# Shaping a minibinder against a DUF4258 protein

The starting design is a helical minibinder of 65 residues, set against a DUF4258 domain-containing protein from Pseudomonadota.

Target: MKLGIVSSHARMSMKRRGIPPLALETLFAYGRIEHAPHGSRVVYFSRVGKAALSKLHPPKQIDRWADMYAVLDPQNEVITVGYRTNRIRRH

Starting design: MLSVEEILRVPAMRIFMKLFGMSQRTLERLLEEVREEGSSSALSAEEIVDEIVSIEIQRLILARQ

This is the structural model for those sequences.
């Protein structure tokens, strides 16, 4: 999948979370696409994608990037980028 | 403490709700979940939006497994 336009909100989220452009490019190169209602899409690393990622990059970077996702609108613009909630969402 | 109205002023939140069919009722529930985790009082509206979206995206991904 080719990385398209990144919205101002998504760029601000990336800066706040310390996500460099290379991480987003890597997500689009190796991520799984899930189709959502109304033509939107979510890109994230599946279990297979996480394994492939670990063969290509240093382990510490992989740990941070493995939980990353991007949300795309129908025009393929990235409207937000973040990390999946994997530790403290049980309450 | 930010209100639902303040969260809805963030354009990314409104866009996400439209794209994923999220109701305001669902937004209110998710905002309460973020508040209960105990870190929300220091967060900006944009940060709270990011947390809410992350919860919903995780739920979507888990439902597809």
């Amino acid at each position: 999948m080719k990385l398209g336009i990144v919205s101002s909100h998504a760029r601000m989220s990336m800066k706040r979370r310390g996500i460099p452009p290379l991480a987003l490019e890597t997500l689009f190169a190796y991520g799984r696409i899930e189709h959502a209602p109304h033509g939107s899409r979510v890109v994230y690393f599946s279990r297979v994608g996480k394994a492939a990622l670990s063969k290509l990059h240093p382990p510490k970077q992989i740990d941070r990037w493995a939980d990353m996702y991007a949300v795309l609108d129908p025009q393929n613009e990235v409207i937000t980028v973040g990390y999946r909630t994997n530790r403290i969402r049980r309450h | 403490m930010l209100s639902v109205e303040e969260i809805l002023r963030v354009p990314a939140m409104r866009i996400f709700m439209k794209l994923f069919g999220m109701s305001q009722r669902t937004l209110e529930r998710l905002l309460e979940e973020v508040r209960e985790e105990g870190s929300s009082s220091a967060l900006s509206a944009e940060e709270i939006v990011d947390e809410i979206v992350s919860i919903e995206i995780q739920r979507l991904i888990l439902a597809r497994q």

From binder helices 2 and 4, Phe16, Phe20 and Ile57 cover a hydrophobic patch on the target's strands, formed by Ala36, Val42, Tyr69 and Val71. Binder Asp50 hydrogen-bonds to target His9 and Ser13 and forms a salt bridge with Arg16 on the same target helix.

All structures and effects on binding described here come from computation, not experiment. Each step edits the reference, meaning the best design so far, and edits always name binder positions.

## Step 1: A12D, V49E

Problem: What happens when A12D in helix 2 and V49E in helix 4 introduce acids?

Solution: Predicted affinity is far lower, and the start remains the reference. Both original side chains lie against target His9. The variant has no reliable pose, so poor tolerance of charge there is only an inference.

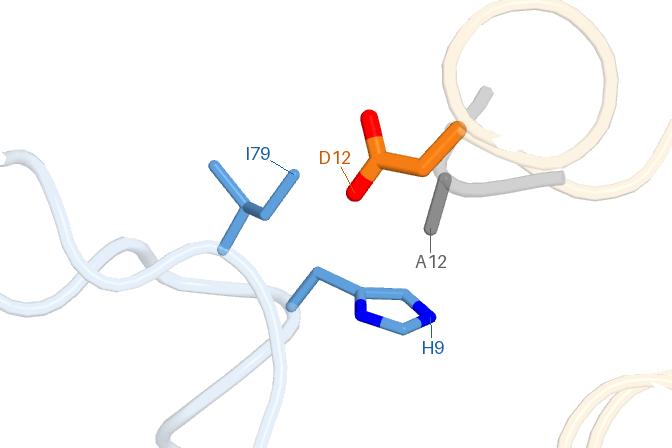
A12D near target His9 and Ile79, with the old side chain gray, the new one orange and target residues blue. These views use one predicted model apiece and draw its polar contacts as dashes; the text goes by what most predictions agree on, which may be fewer bonds.

## Step 2: I57F, Q58A

Problem: How does helix 4 fare with I57F and Q58A?

Solution: It scores far below the reference. Binder Ile57 originally rests on target Val42, Tyr69 and Val71, while binder Gln58 hydrogen-bonds to target Arg84 and Thr85. The variant cannot be placed confidently; crowding or lost hydrogen bonds could be responsible.

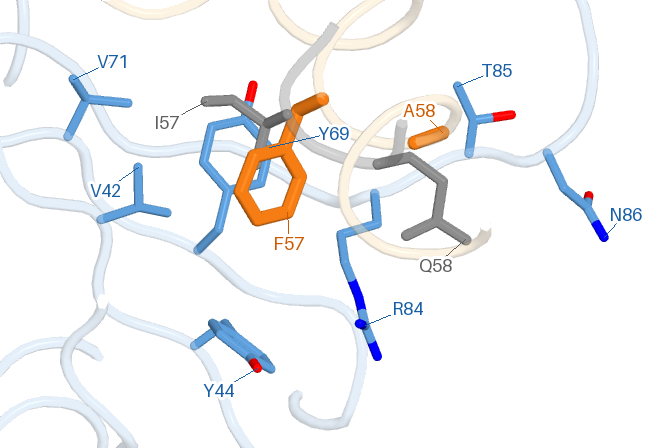
I57F and Q58A beside target Val42, Tyr69 and Arg84.

## Step 3: F20R, I57M

Problem: What follows from a charged F20R and a flexible I57M?

Solution: The prediction hardly moves, and neither is kept. Binder Arg20 gives up the ring's contacts with target Ala36, Val42 and Val71, while binder Met57 still covers target Val42 and Tyr69. New hydrogen bonds from binder Ser54 may compensate.

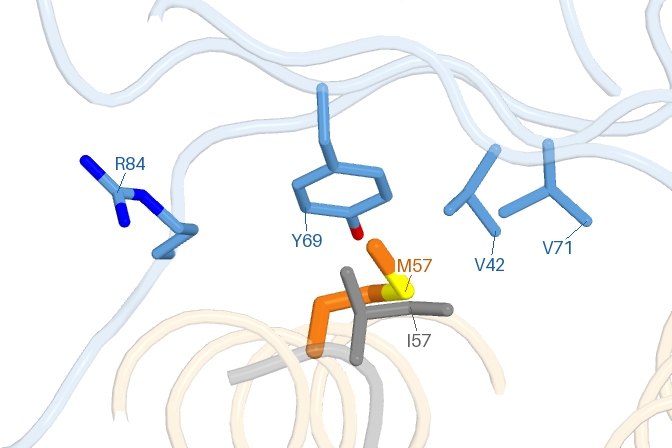
I57M beside target Val42, Tyr69 and Val71.

## Step 4: E47T, D50W

Problem: What if E47T and D50W replace acids on helix 4?

Solution: The design falls far behind in the prediction, with no dependable pose. Both acids meet target Arg16 in the reference. Tryptophan is bulky and uncharged, so it probably cannot take over aspartate's salt bridge and hydrogen bonds, though E47T may also contribute.

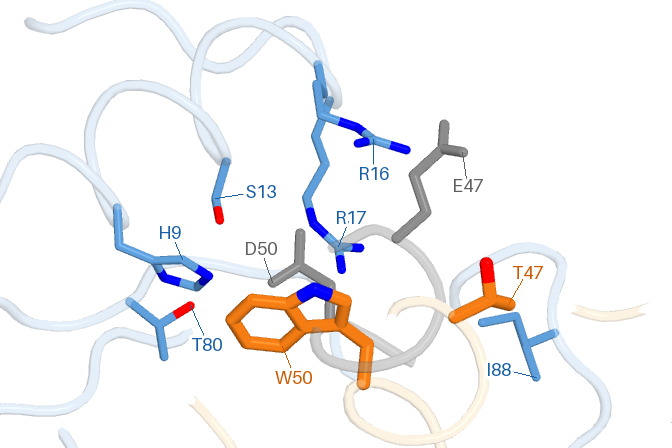
D50W and E47T near target His9, Ser13 and Arg16.

## Step 5: I57M, L62M

Problem: How does I57M do alongside the loop edit L62M?

Solution: It scores level with the reference, which stays. Binder Met57 again keeps target Val42 and Tyr69 but loses Val71, and position 62 makes no lasting contact either way. Methionine appears tolerated at 57.

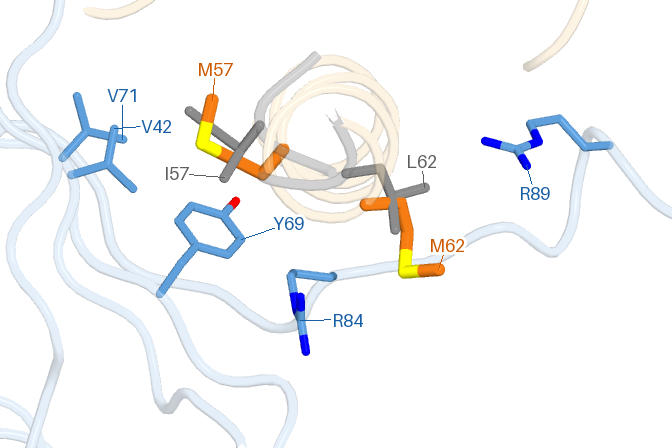
I57M and L62M with target Val42, Tyr69 and Arg84.

## Step 6: I15H, E37L

Problem: What do I15H in helix 2 and E37L in a loop change?

Solution: Predicted affinity is about the same, so neither carries forward. Binder position 15 trades target Ile79 for Asp73. Position 37, which only grazes target Arg89 as glutamate, now lies against it and neighbouring Ile88, without net benefit.

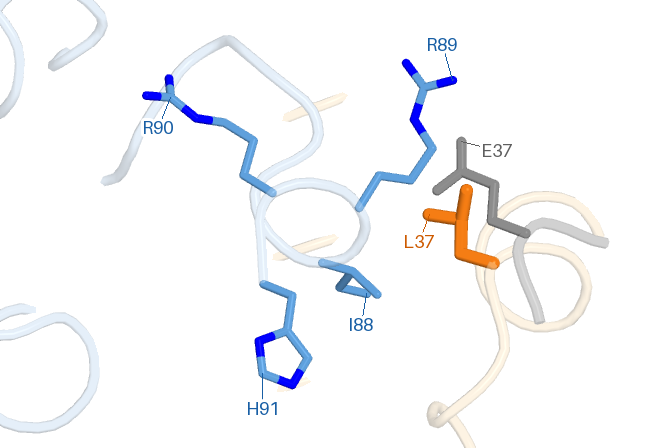
E37L beside target Ile88 and Arg89.

## Step 7: F20Q, L62S

Problem: Where do the polar edits F20Q and L62S leave the design?

Solution: It roughly ties in the prediction, and the reference stands. Binder Gln20 exchanges hydrophobic packing for a hydrogen bond to target Ser40, perhaps an even trade. Position 62 still has no steady partner.

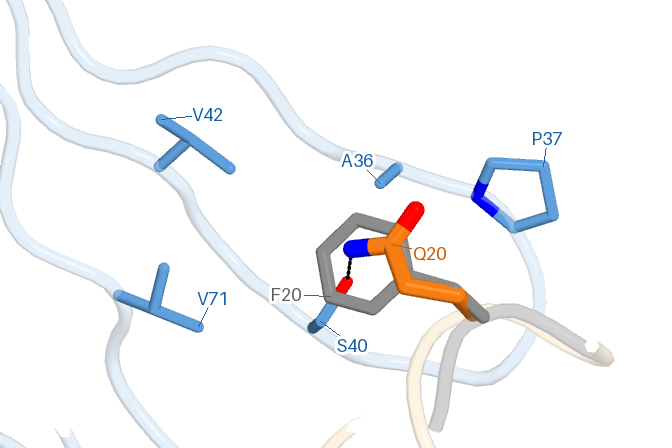
F20Q among target Ala36, Ser40 and Val42.

## Step 8: S54L, I61G

Problem: What comes of S54L in helix 4 with I61G in the following loop?

Solution: The pair comes out ahead in the prediction and becomes the reference. Binder Ser54 touches target Tyr69 and hydrogen-bonds to it through its backbone; leucine instead packs against both that ring and target Arg84. Glycine gives up position 61's contacts with target Tyr44 and Arg84, and the pose shifts. Added nonpolar surface, a freer loop or both may help.

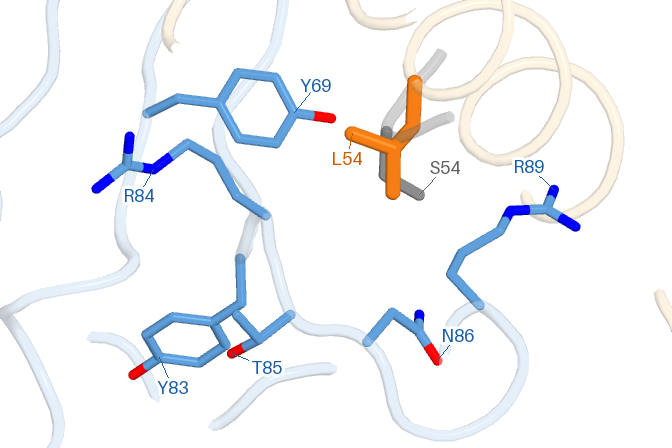
S54L beside target Tyr69 and Arg84.

## Step 9: I15R, K18Y, L19N, Q58D

Problem: How do I15R, K18Y and L19N in helix 2 combine with Q58D in helix 4?

Solution: Together they are predicted to strengthen binding, and all enter the reference. Binder Arg15 retains contact with target Ile79 and adds salt bridges to nearby Asp73 and Glu77. Binder Asn19 replaces leucine's packing with a backbone hydrogen bond to target Ser40. Position 18 still only brushes target His38, and position 58 loses its bond to the backbone of target Arg84. Charge pairing is a plausible cause, but no edit is isolated.

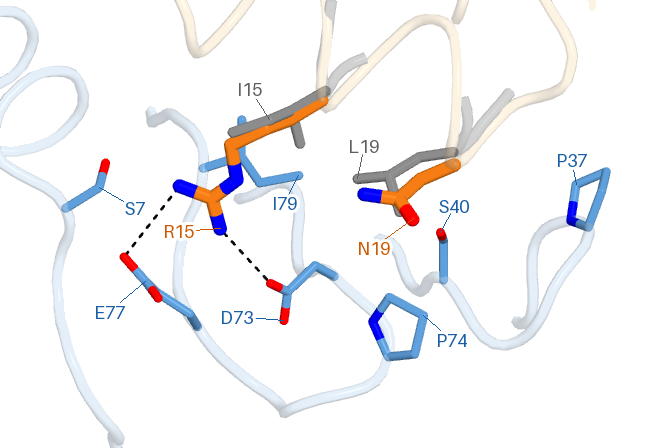
L19N and I15R near target Ser40, Asp73 and Glu77.

## Step 10: E46D, G61I

Problem: What if E46D shortens an acid on helix 4 and G61I restores isoleucine?

Solution: Predicted affinity is lower, and both are dropped. Binder Asp46 gains a hydrogen bond to target His9 but no longer reaches Met12. Binder Ile61 regains target Tyr44 as binder Leu62 and Ala63 lose contacts, suggesting that the loop residues compete for space.

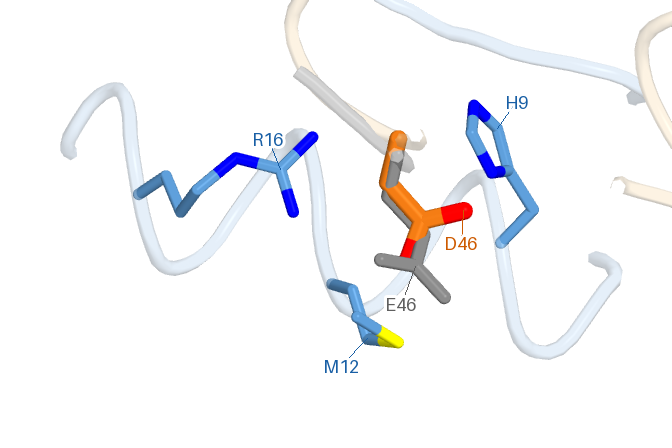
E46D beside target His9 and Met12.

## Step 11: D50N, A63F

Problem: What is the effect of a neutral D50N with a larger loop residue, A63F?

Solution: The variant scores below the reference. Binder Asn50 keeps hydrogen bonds to target His9, Ser13 and Thr80 but loses the Arg16 salt bridge. Binder Phe63 packs more widely than alanine, yet forfeits backbone bonds to target Glu34 and Arg84. Either loss could outweigh the added packing.

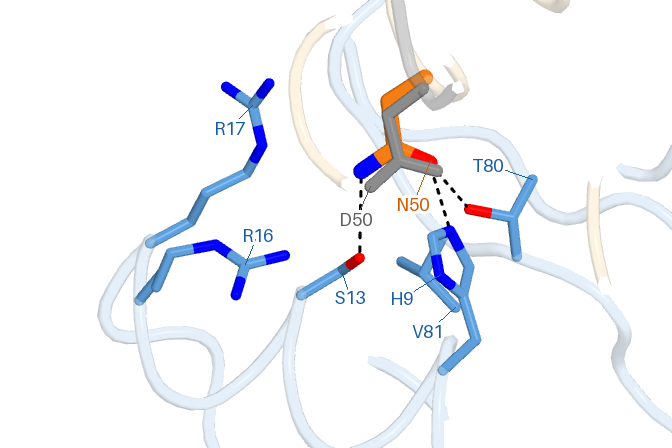
D50N among target His9, Ser13, Arg16 and Thr80.

## Step 12: R15I, F20N

Problem: How does helix 2 respond to R15I and F20N?

Solution: They are predicted to weaken binding greatly. Binder Ile15 touches target Ile79 but cannot pair with Asp73 and Glu77. Binder Asn20 swaps the ring's packing for a hydrogen bond to target Ser40. A similar swap is tolerated in step 7, which points toward the lost salt bridges, although the reference has since changed.

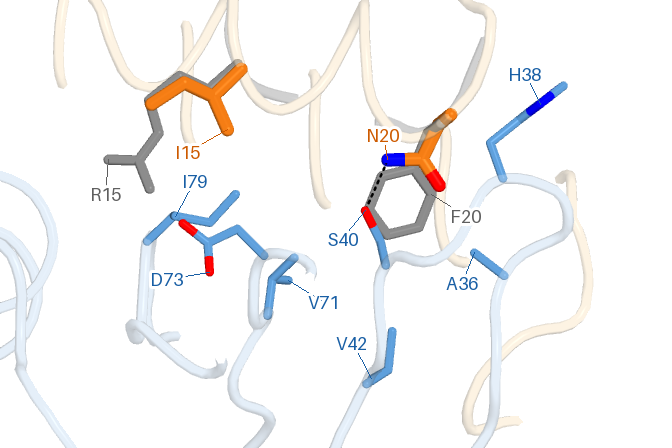
F20N and R15I near target Ser40, Val71 and Asp73.

## Step 13: E37I, I55S

Problem: What results from E37I in a loop and I55S in helix 4?

Solution: Predicted affinity is higher, making this the reference. Binder position 37 exchanges a salt bridge with target Arg89 for hydrophobic contact with adjacent Ile88. Binder Ser55 hydrogen-bonds to target Arg87, where isoleucine has no stable partner. Each suits its new neighbour, and either could explain the gain.

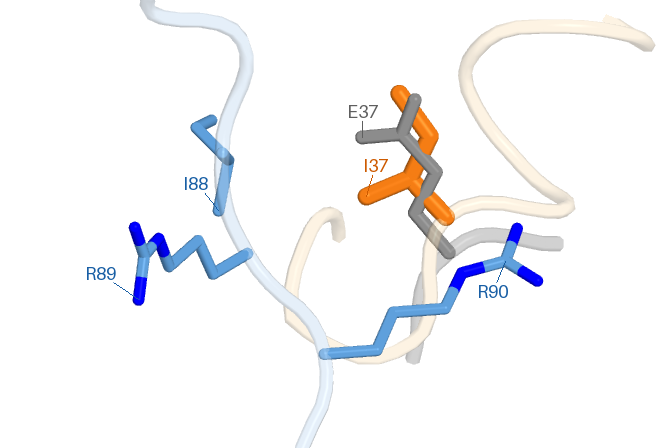
E37I beside target Ile88 and Arg89.

## Step 14: E46D, I57L

Problem: How do the conservative helix 4 edits E46D and I57L fare?

Solution: They come out far behind in the prediction. Binder Asp46 adds a hydrogen bond to target His9, and position 57 stays on target Tyr69. Elsewhere, binder Leu43 and Gln65 lose target Ile88 and Arg32, respectively. The local contacts do not explain so large a drop.

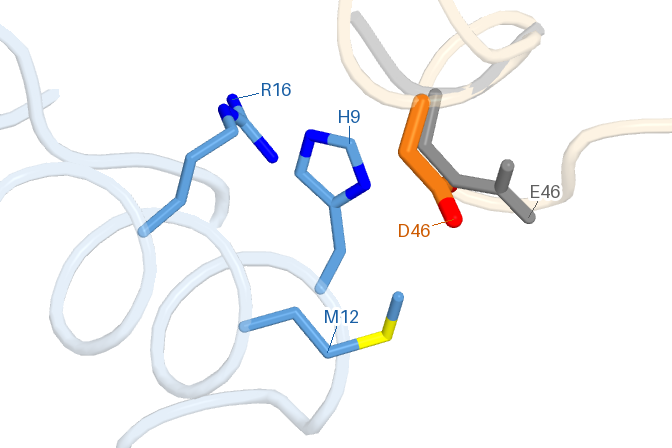
E46D with target His9, Met12 and Arg16.

## Step 15: F20M, L60W

Problem: What if F20M removes a ring from helix 2 and L60W adds one to helix 4?

Solution: The design scores far below the reference. Binder Met20 keeps target Ala36 but loses Ser40 and Val71. Binder Trp60 spreads over target His35 to Pro37, a stretch leucine hardly reaches, while binder Ala63 loses target Glu34 and Tyr44. The added bulk may disturb the loop.

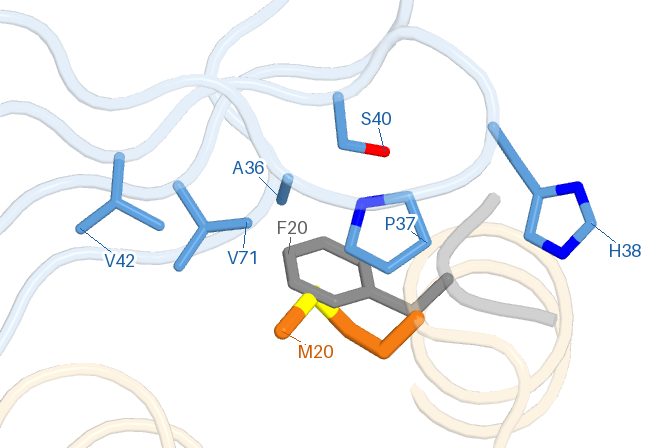
F20M among target Ala36, Ser40 and Val71.

## Step 16: D50M, V53I, L54V, L62I

Problem: What do D50M, V53I and L54V in helix 4 do together with L62I?

Solution: Predicted affinity is far lower, and no trustworthy pose emerges. Methionine cannot reproduce binder Asp50's polar network, and valine may fall short of target Tyr69, Arg84 and Arg87, which binder Leu54 reaches. Edits to the lightly engaged binder Val53 and to Leu62, beside target Glu34, may also matter.

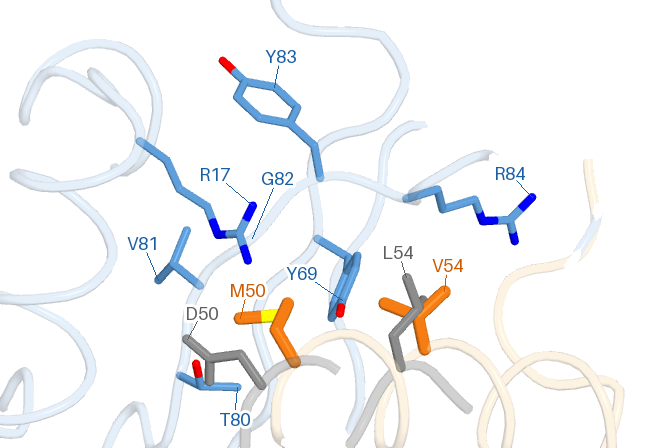
D50M and L54V near target Tyr69, Thr80 and Arg84.

## Step 17: L54D, L60W

Problem: How does an acid, L54D, work alongside L60W?

Solution: The pair lands far behind in the prediction. Binder Asp54 replaces leucine's contacts with a salt bridge to target Arg17 and hydrogen bonds to target Tyr69 and Tyr83. Binder Trp60 reaches target Glu34 and Val42, while binder Phe20 loses packing. The new bonds may not repay the cost of burying a charge.

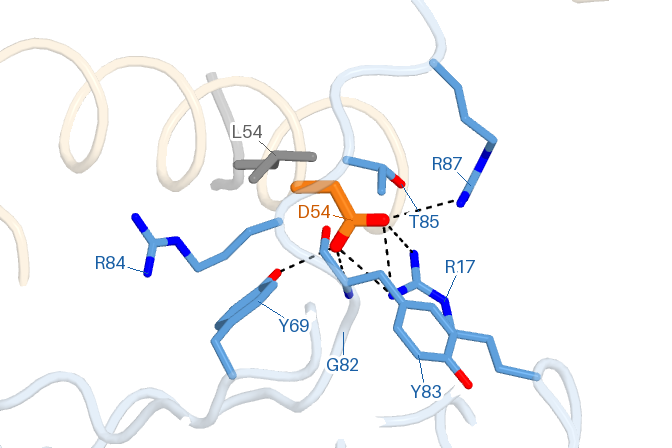
L54D among target Arg17, Tyr69 and Tyr83.

## Step 18: L54D, G61I

Problem: What happens when L54D is paired with G61I?

Solution: This too is predicted to weaken binding sharply. Binder Asp54 again pairs with target Arg17, and binder Ile61 reaches target Tyr44 and Arg84, unlike glycine. However, the pose shifts and binder Ile37 and Leu43 leave target Ile88, a possible source of the loss.

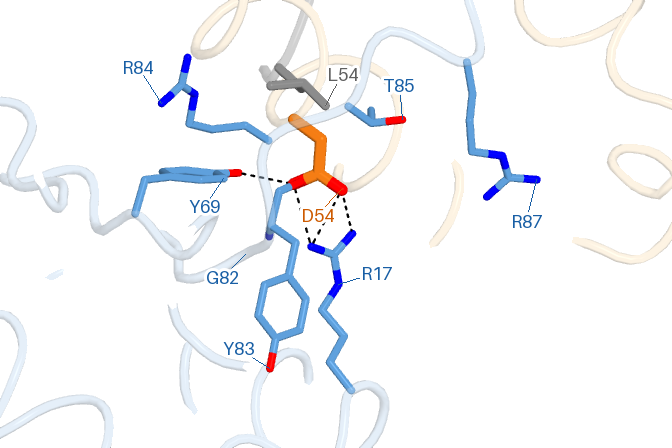
L54D near target Arg17, Tyr69 and Thr85.

## Step 19: V53A, L54D

Problem: What if L54D has a smaller neighbour, V53A?

Solution: It scores far below the reference. Position 53 remains marginal at the interface. Binder Asp54 bonds to target Arg17 and Tyr69 but lacks leucine's packing against target Arg84 and Arg87. L54D accompanies a large drop with three different partners, making it the likely cause.

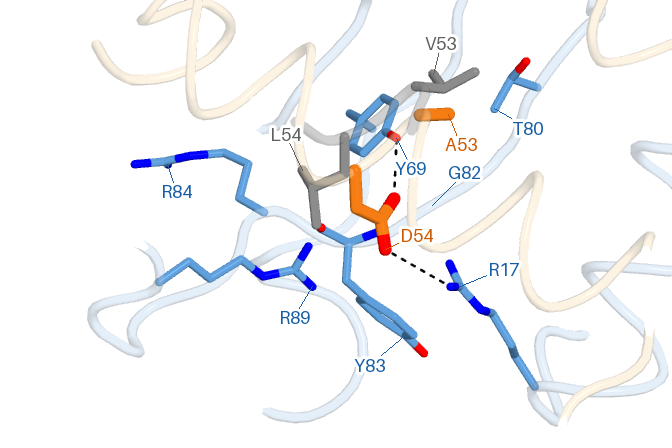
L54D and V53A near target Arg17, Tyr69 and Thr80.

## The final design

The best design comes from step 13 and scores far above the start. It carries I15R, K18Y, L19N, E37I, S54L, I55S, Q58D and I61G, and its interface is predicted with confidence.

Final design: MLSVEEILRVPAMRRFMYNFGMSQRTLERLLEEVREIGSSSALSAEEIVDEIVLSEIDRLGLARQ

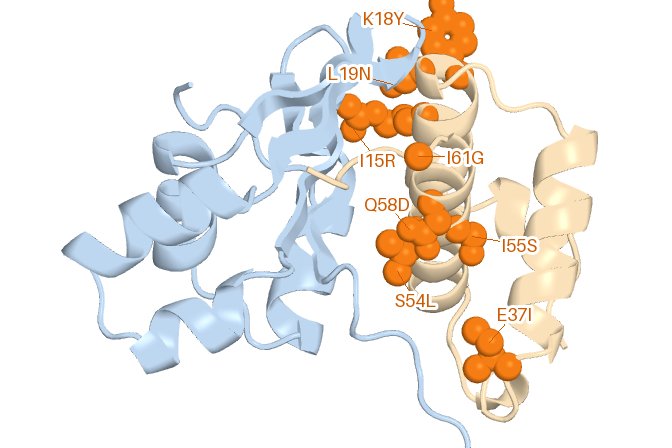
The final complex, with the target pale blue, the binder pale orange and side chains that differ from the start as orange spheres.

## What this target wants

Because edits come in groups, preferences at single positions are inferences. On helix 4, the predictions favor aspartate at 50, bonded to target His9, Ser13, Arg16 and Thr80, and a nonpolar leucine at 54 against target Tyr69, Arg84 and Arg87. Isoleucine at 57 also covers that tyrosine, with methionine tolerated in the starting design.

On helix 2, they favor arginine at 15, facing target Asp73 and Glu77. Phenylalanines at 16 and 20 cover target Val71, although position 20 accepts polar replacements in the starting design. At the edges, the favored combination is isoleucine at 37 against target Ile88, serine at 55 bonded to target Arg87, and glycine at 61, which may let the binder's tail settle along target Glu34 and Tyr44.

The predictions argue against replacing binder Asp50, placing aspartate at 46 or 54, adding acids at 12 and 49 together, or adding bulk at 60 or 61. Several of those edits create new contacts and still come out behind, so each new contact needs weighing against what the rest of the interface gives up.